Client: The site on this Nocardia YbaB/EbfC family DNA-binding protein mixes oily side chains with charged ones, across helices and a strand. How does a nanobody cover such a surface without stranding polar groups away from water?

The target sequence is: MIESMDDLEGLVRRQLYRMQGFSEDVARVRAREVSEDGAIAVEVDGNGALRNLEFSGDISRMSPEEFERVLVDTANAAAQQAFARLSELITDFNGERSEQVGG

The starting nanobody is: EVQLQESGGGLVQAGGSLRLSCAASGSIFNLNVMGWYRQAPGKQREVVAVIDINGDPAYVDSVKGRFTISRDNAKNTVYLQMNSLKPEDTAVYYCNVLNLNYGLDKEWGKGTLVTVSS

The predicted pose of the binder on its target:
């Protein structure tokens, strides 16, 4: 007697779980880039905000201006990777929705 | 524009200690990285230590274990505690600040001279 209501609750619960999982995946987006010389590593979040910065011993050979350029370039590359990861999550989420509907 | 004022330099015997400080003022916007640089006579200015806005430091190998960088974000001030000083640490020490959108500040301060005698 309540079997169709249980079916509806199941559908809603599965969709809420999918949405929660997507939200958690988005919040976990991180991207890390290492400069070509290996001296600087940068990690950013899905907004491109700085989360971690690491230096190696090779940094002692950099002028201040070279340090600036490498740091900014590495941070920008990390941000681009974070945005690419976010785009993949969106594509995967939409693909799961299409499969569920089609099935 | 950012104004930078270094202080704390002086003459010290090898093995001694000094503490440098640097206050940043003016158009202080998103100082993502603060750092210390030095220029020895006849040499190019070089990075010594940096510290990000979260307080995570990084050091060049020649000063690791001897120097400690710290920052006070409320005062926009960066410090360099220099222990176990060596004659090769003799240099004019400068601070600078880095904003990831705008780069290093264009105007260096006057610096503070550190002289380490043997």

Consultant: That balance depends on the position. Every structure and binding outcome here comes from computation rather than measurement. Numbering runs sequentially along each chain and follows no antibody scheme.

Client: The first trial is Leu104Phe, in the binder's CDR3. The leucine rests against target Pro64 and Glu68, and its backbone hydrogen-bonds to Glu68.

Consultant: This is predicted to weaken binding, so the starting design stays. The variant has no reliable placement on the target. A rigid ring may fit poorly here, but there are no contacts to confirm that.

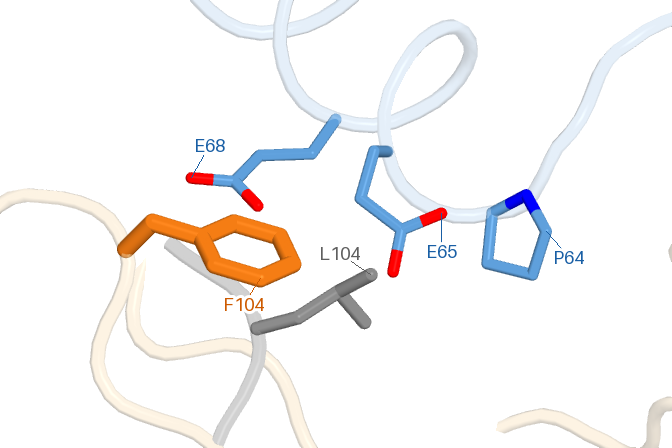
Leu104Phe near target Pro64, Glu65 and Glu68, with the variant overlaid on the earlier pose; in close-ups, old side chains are gray, new ones orange and target residues blue. Here and below, any dashes link polar atoms that lie close in one sampled model; the text goes by what most predictions agree on, which may be fewer bonds.

Client: What about Leu98Phe, Gly103Gln and Leu104Arg, all in CDR3? Leu98 meets target Glu68 and Leu71, Gly103 grazes Glu68, and Leu104 sits as before.

Consultant: Together they are predicted to strengthen binding, giving the best design so far. Phe98 keeps the leucine's partners, Gln103 lies against target Glu68 and Arg69, and Arg104 makes no lasting contact. Binder Lys106 gains a salt bridge to Glu68. Fuller coverage of the helix and that charge pairing may both help, though no replacement can be credited alone.

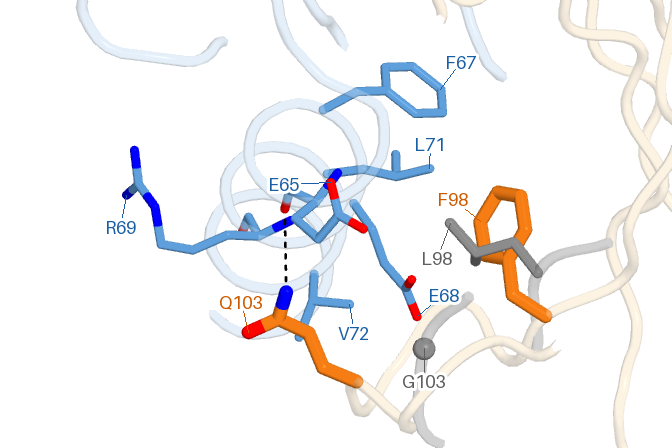
Leu98Phe and Gly103Gln with target Glu68, Arg69, Leu71 and Val72.

Client: Building on that, take Asp56Asn and Pro57Ala in CDR2. Asp56 only brushes target Arg51, and Pro57 does the same to Leu53.

Consultant: The pair is predicted to strengthen binding greatly and is carried forward. Asn56 hydrogen-bonds to the target's Leu50 backbone and lies against Leu50 and Arg51, while Ala57 stays marginal. Framework Gln44 gains a hydrogen bond to the target's Arg61 backbone. Asparagine can donate to a carbonyl, which charged aspartate cannot, and removing proline may relax the loop; either could contribute.

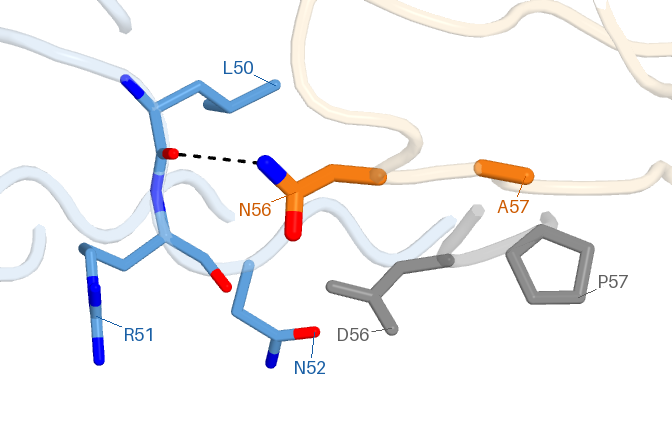
Asp56Asn and Pro57Ala beside target Leu50, Arg51 and Asn52.

Client: How do Asn56Ser, Phe98Tyr and Asn101Ile fare? Asn56 and Phe98 have the contacts just described, and Asn101 in CDR3 hydrogen-bonds to target Asn76.

Consultant: They are predicted to weaken binding sharply, leaving no dependable pose. Isoleucine cannot make side-chain hydrogen bonds, and tyrosine brings a hydroxyl toward an oily patch, but the blame cannot be divided among the three.

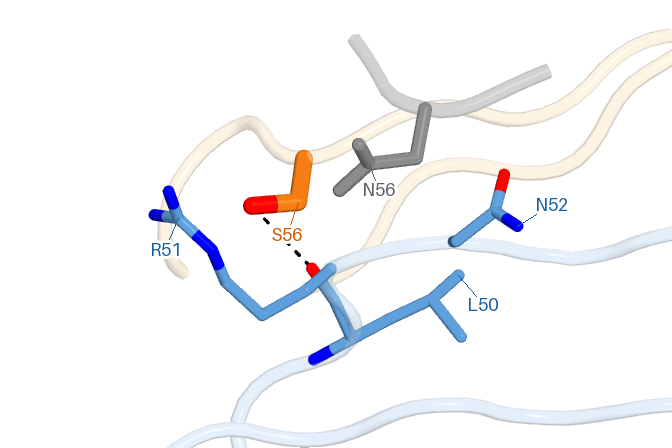
Asn56Ser beside target Leu50, Arg51 and Asn52.

Client: Consider Ala58Lys with Tyr59Ile in CDR2. Ala58 nestles against target Leu53 and Phe55, while Tyr59 skims Phe55.

Consultant: Binding is predicted to weaken severely, and the docking becomes uncertain. A long, charged lysine plausibly cannot fit where a methyl group meets hydrophobic residues, although Tyr59Ile may contribute.

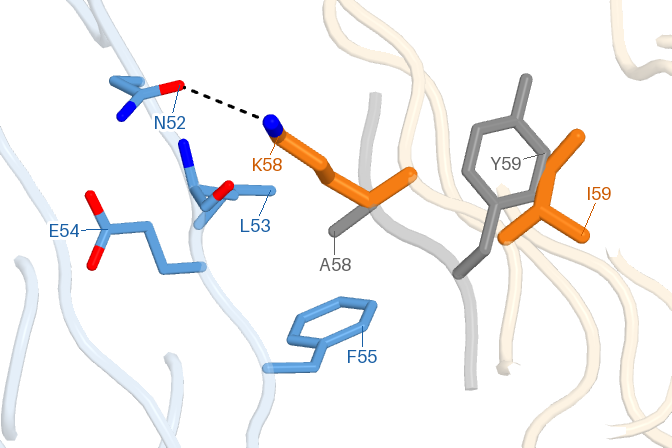
Ala58Lys and Tyr59Ile along target Asn52, Leu53, Glu54 and Phe55.

Client: And Tyr59Glu with Leu100Met? Tyr59 is at the margin, whereas Leu100 in CDR3 touches target Leu50, Leu71 and Ala75.

Consultant: Predicted binding is essentially unchanged, so the best design so far stands. Glu59 remains peripheral, and Met100 shifts to target Val72. Binder Tyr37 and Val60 pick up target Phe67 and Phe55 respectively, while Phe98 loses Leu71, and hydrogen bonds are both made and broken. The gains and losses appear to cancel.

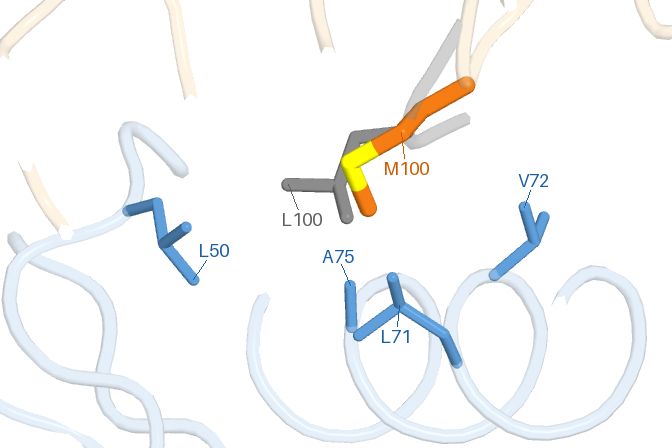
Leu100Met among target Leu50, Leu71, Val72 and Ala75.

Client: Suppose Asn56Ser is paired with Gln103Gly. Asn56 bonds to the target's Leu50 backbone and touches Leu50 and Arg51; Gln103 bonds to the Glu65 backbone and touches Glu68 and Arg69.

Consultant: That combination is predicted to weaken binding. Ser56 keeps the hydrogen bond but loses the packing, and Gly103 has no stable contact. Binder Leu100 also slips off Leu71 and Ala75. The shorter residues probably cover too little surface, though their effects are not separated.

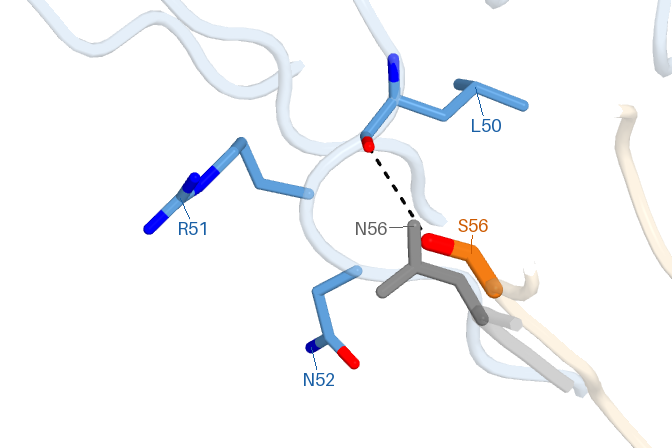
Asn56Ser near target Leu50, Arg51 and Asn52.

Client: What does Leu100Pro do alone? The leucine spans target Leu50, Leu71 and Ala75.

Consultant: It is predicted to weaken binding greatly. Pro100 no longer holds the target, and nearby Asn101 and Gln103 lose hydrogen bonds to target Asn76 and Glu65. Proline's short ring and constrained backbone likely both remove the hydrophobic contact and reshape CDR3.

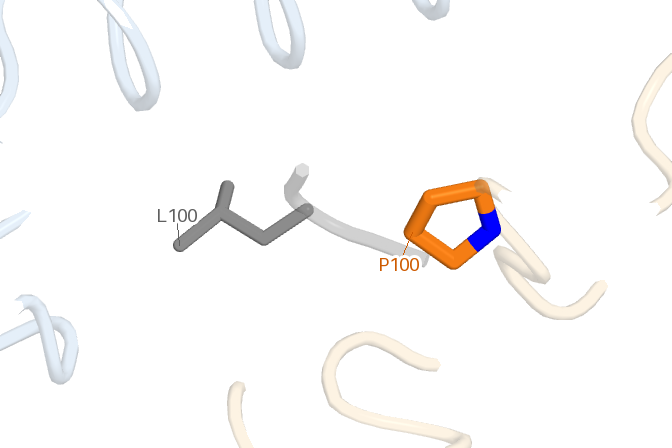
Leu100Pro, with the old binder overlaid on the new pose and no target residue close enough to draw.

Client: Take Val50Asp and Asn54Arg in CDR2. Val50 sits against target Phe55 and Phe67, and Asn54 lightly contacts target Leu50.

Consultant: These replacements are predicted to weaken binding drastically, and no credible arrangement emerges. Burying a carboxylate against aromatic rings is costly, so Asp50 is the natural suspect, but Arg54 is not cleared.

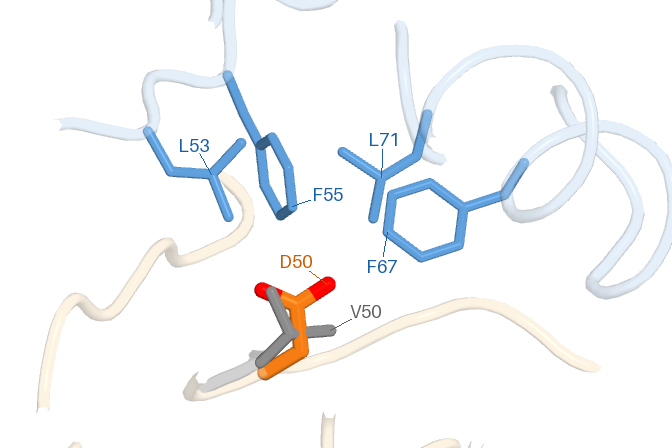
Val50Asp near target Leu53, Phe55, Phe67 and Leu71, with the variant overlaid on the earlier pose.

Client: What about Ala58Ser by itself, where the alanine meets target Leu53 and Phe55?

Consultant: This one added hydroxyl is predicted to weaken binding greatly. Ser58 still touches Leu53 and hydrogen-bonds to its backbone, but loses Phe55, as does binder Val50. Binder Asn101 also loses its backbone bond to Asn76. The new hydrogen bond apparently cannot repay the disturbed nonpolar packing.

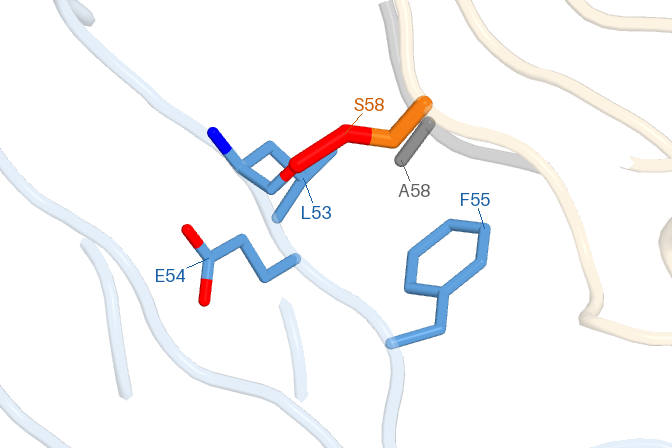
Ala58Ser against target Leu53, Glu54 and Phe55.

Client: And Leu100Ile, again at the leucine touching target Leu50, Leu71 and Ala75?

Consultant: The prediction is for about the same binding, and the leucine stays. Ile100 keeps Leu71 and Ala75 but lets go of Leu50, while binder Lys64 gains a hydrogen bond to the target's Phe55 backbone. Taken with methionine and proline, this suggests the position needs an oily side chain with reach, without demanding an exact shape.

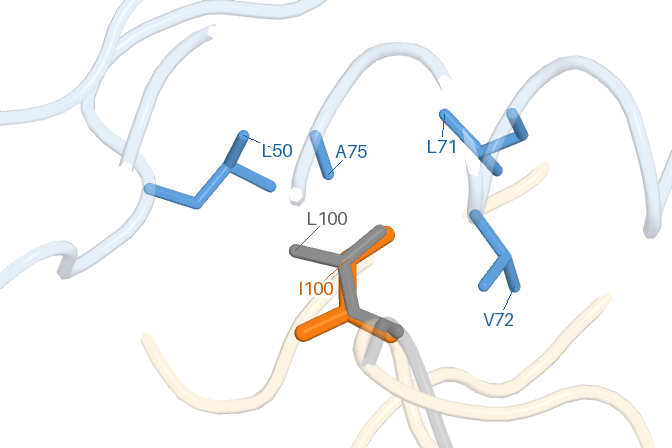
Leu100Ile among target Leu50, Leu71, Val72 and Ala75.

Client: How about Ala58Trp with Asn101Glu? Ala58 faces target Leu53 and Phe55, and Asn101 hydrogen-bonds to Asn76.

Consultant: Here binding is predicted to weaken steeply, with no trustworthy pose. Tryptophan may simply be too large, which would fit the lysine and serine results if position 58 needs something both small and nonpolar. Glu101 could also be responsible.

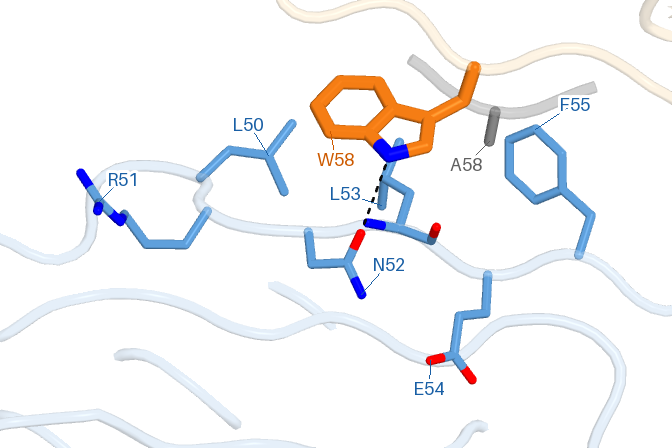
Ala58Trp beside the target stretch from Leu50 to Phe55.

Client: Consider Asp52Leu in CDR2, where the aspartate lies against target Leu50.

Consultant: It is predicted to strengthen binding, and the variant becomes the best design so far. Leu52 reaches target Leu50, Asn52 and Leu53. Binder Val50 gains Leu53, Tyr37 gains Phe67, and Asn54 bonds to the Arg51 backbone. Exchanging a charge for hydrocarbon beside target leucines probably outweighs the losses: Asn56's bond to Leu50, Asn101's backbone bond to Asn76, and Leu100's contact with Leu71.

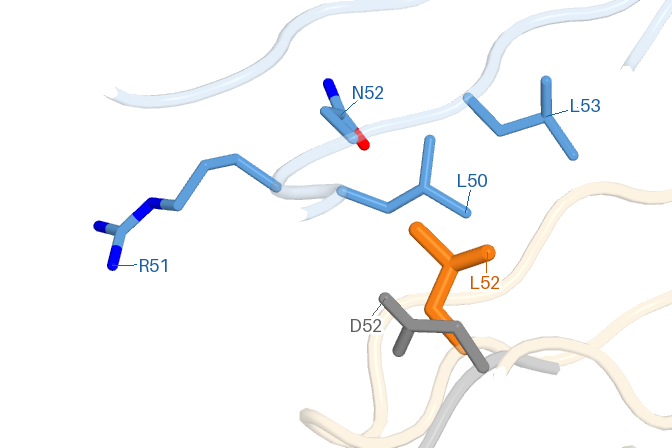
Asp52Leu with target Leu50, Arg51, Asn52 and Leu53.

Client: From there, take Leu52Ser, Phe98Gln and Gln103Val. Leu52 has those new contacts, Phe98 covers target Glu68, Leu71 and Val72, and Gln103 now has no consistent partner.

Consultant: The set is predicted to weaken binding heavily. Ser52 retains only Leu50, and Gln98 loses Leu71, although Val103 gains Glu68, Arg69 and Val72. Making two hydrophobic contact positions polar likely costs more than the valine adds, but the individual shares are unknown.

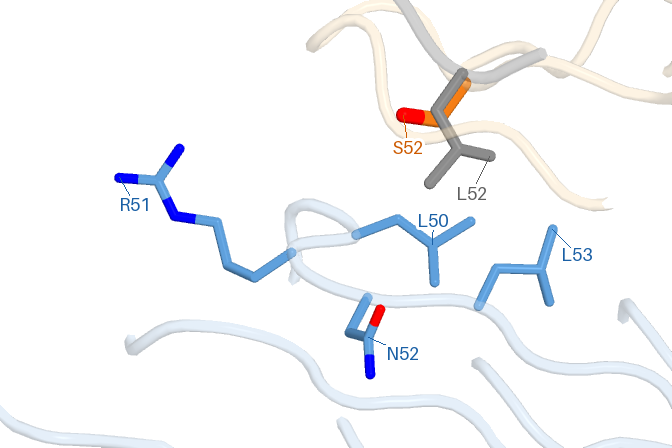
Leu52Ser with target Leu50, Arg51, Asn52 and Leu53.

Client: What of Asn54Ser with Phe98Leu? Asn54 bonds to the target's Arg51 backbone, and Phe98 still covers Glu68, Leu71 and Val72.

Consultant: Together they are predicted to weaken binding. Ser54 merely grazes Arg51, and Leu98 misses Val72. Binder Asn96 loses a hydrogen bond to Glu68 and Tyr37 leaves Phe67, though Leu100 regains Leu71. Both smaller side chains seem to fall short, and either may account for the decline.

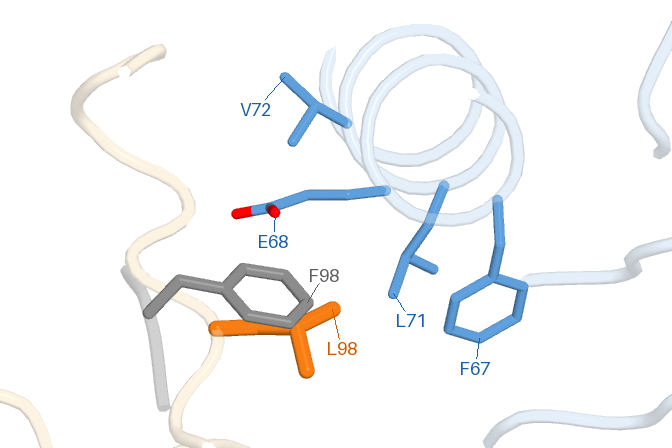
Phe98Leu near target Phe67, Glu68, Leu71 and Val72.

Client: And Val50Phe with Ala57Ile? Val50 touches target Leu53, Phe55 and Phe67, while Ala57 hardly reaches Leu53.

Consultant: This pair is predicted to weaken binding greatly. Phe50 keeps both aromatic partners but loses Leu53, and Ile57 stays marginal. Framework Tyr37 loses Phe67, and Gln44 loses Arg61 and Ser63. Extra bulk may push the framework away, although neither replacement is isolated.

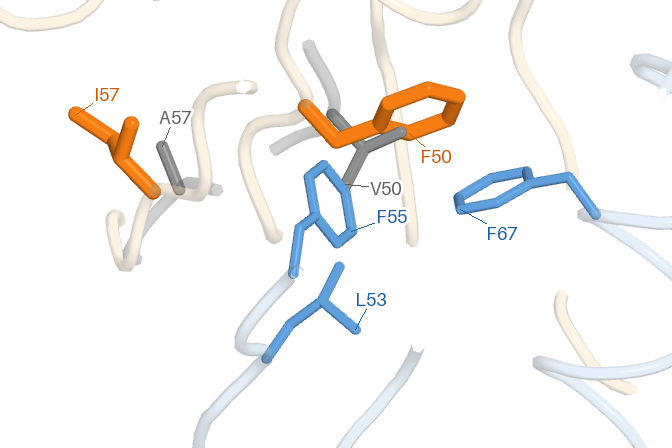
Val50Phe and Ala57Ile with target Leu53, Phe55 and Phe67.

Client: Which design comes out best overall?

Consultant: The one carrying Asp52Leu, Asp56Asn, Pro57Ala, Leu98Phe, Gly103Gln and Leu104Arg. It is predicted to bind far more strongly than the start, with a confidently modelled interface.

Its sequence is: EVQLQESGGGLVQAGGSLRLSCAASGSIFNLNVMGWYRQAPGKQREVVAVILINGNAAYVDSVKGRFTISRDNAKNTVYLQMNSLKPEDTAVYYCNVFNLNYQRDKEWGKGTLVTVSS

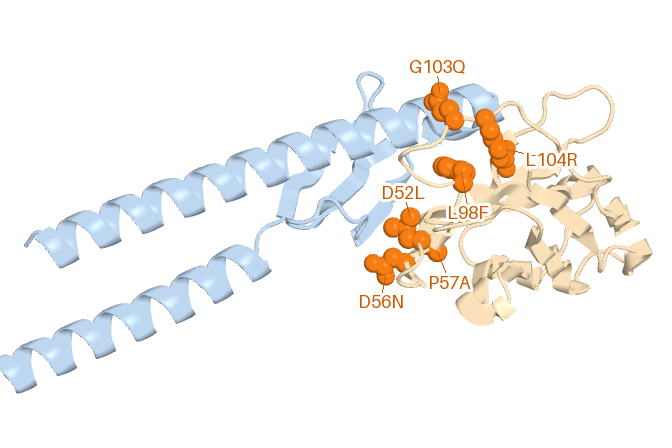
The whole final complex, with the target pale blue, the binder pale orange and side chains that differ from the start as orange spheres.

Client: So what does this target want from a binder?

Consultant: The predictions favor a closely fitted hydrophobic center. Against target Leu50, Leu53, Phe55 and Phe67, that means compact Val50, nonpolar Leu52 and tiny Ala58 on the binder. Against the helix bearing Leu71, Val72 and Ala75, it means Phe98 and an oily residue at 100, where isoleucine does about as well as leucine. Framework Tyr37, Arg45, Val47 and Trp108 cover target Pro64 and Phe67.

Polar groups are favored where they have partners: binder Asn54 and Asn56 at the target's Arg51 backbone, Gln44 at the Arg61 backbone, and Tyr37, Asn96 and Lys106 around Glu68.

The clearest things to avoid are serine at binder position 58, proline at 100 and phenylalanine at 104. Combined replacements also caution, less decisively, against charge or bulk at 50 and 58, smaller or polar residues at 52 and 98, and shortening the asparagines at 54 and 56.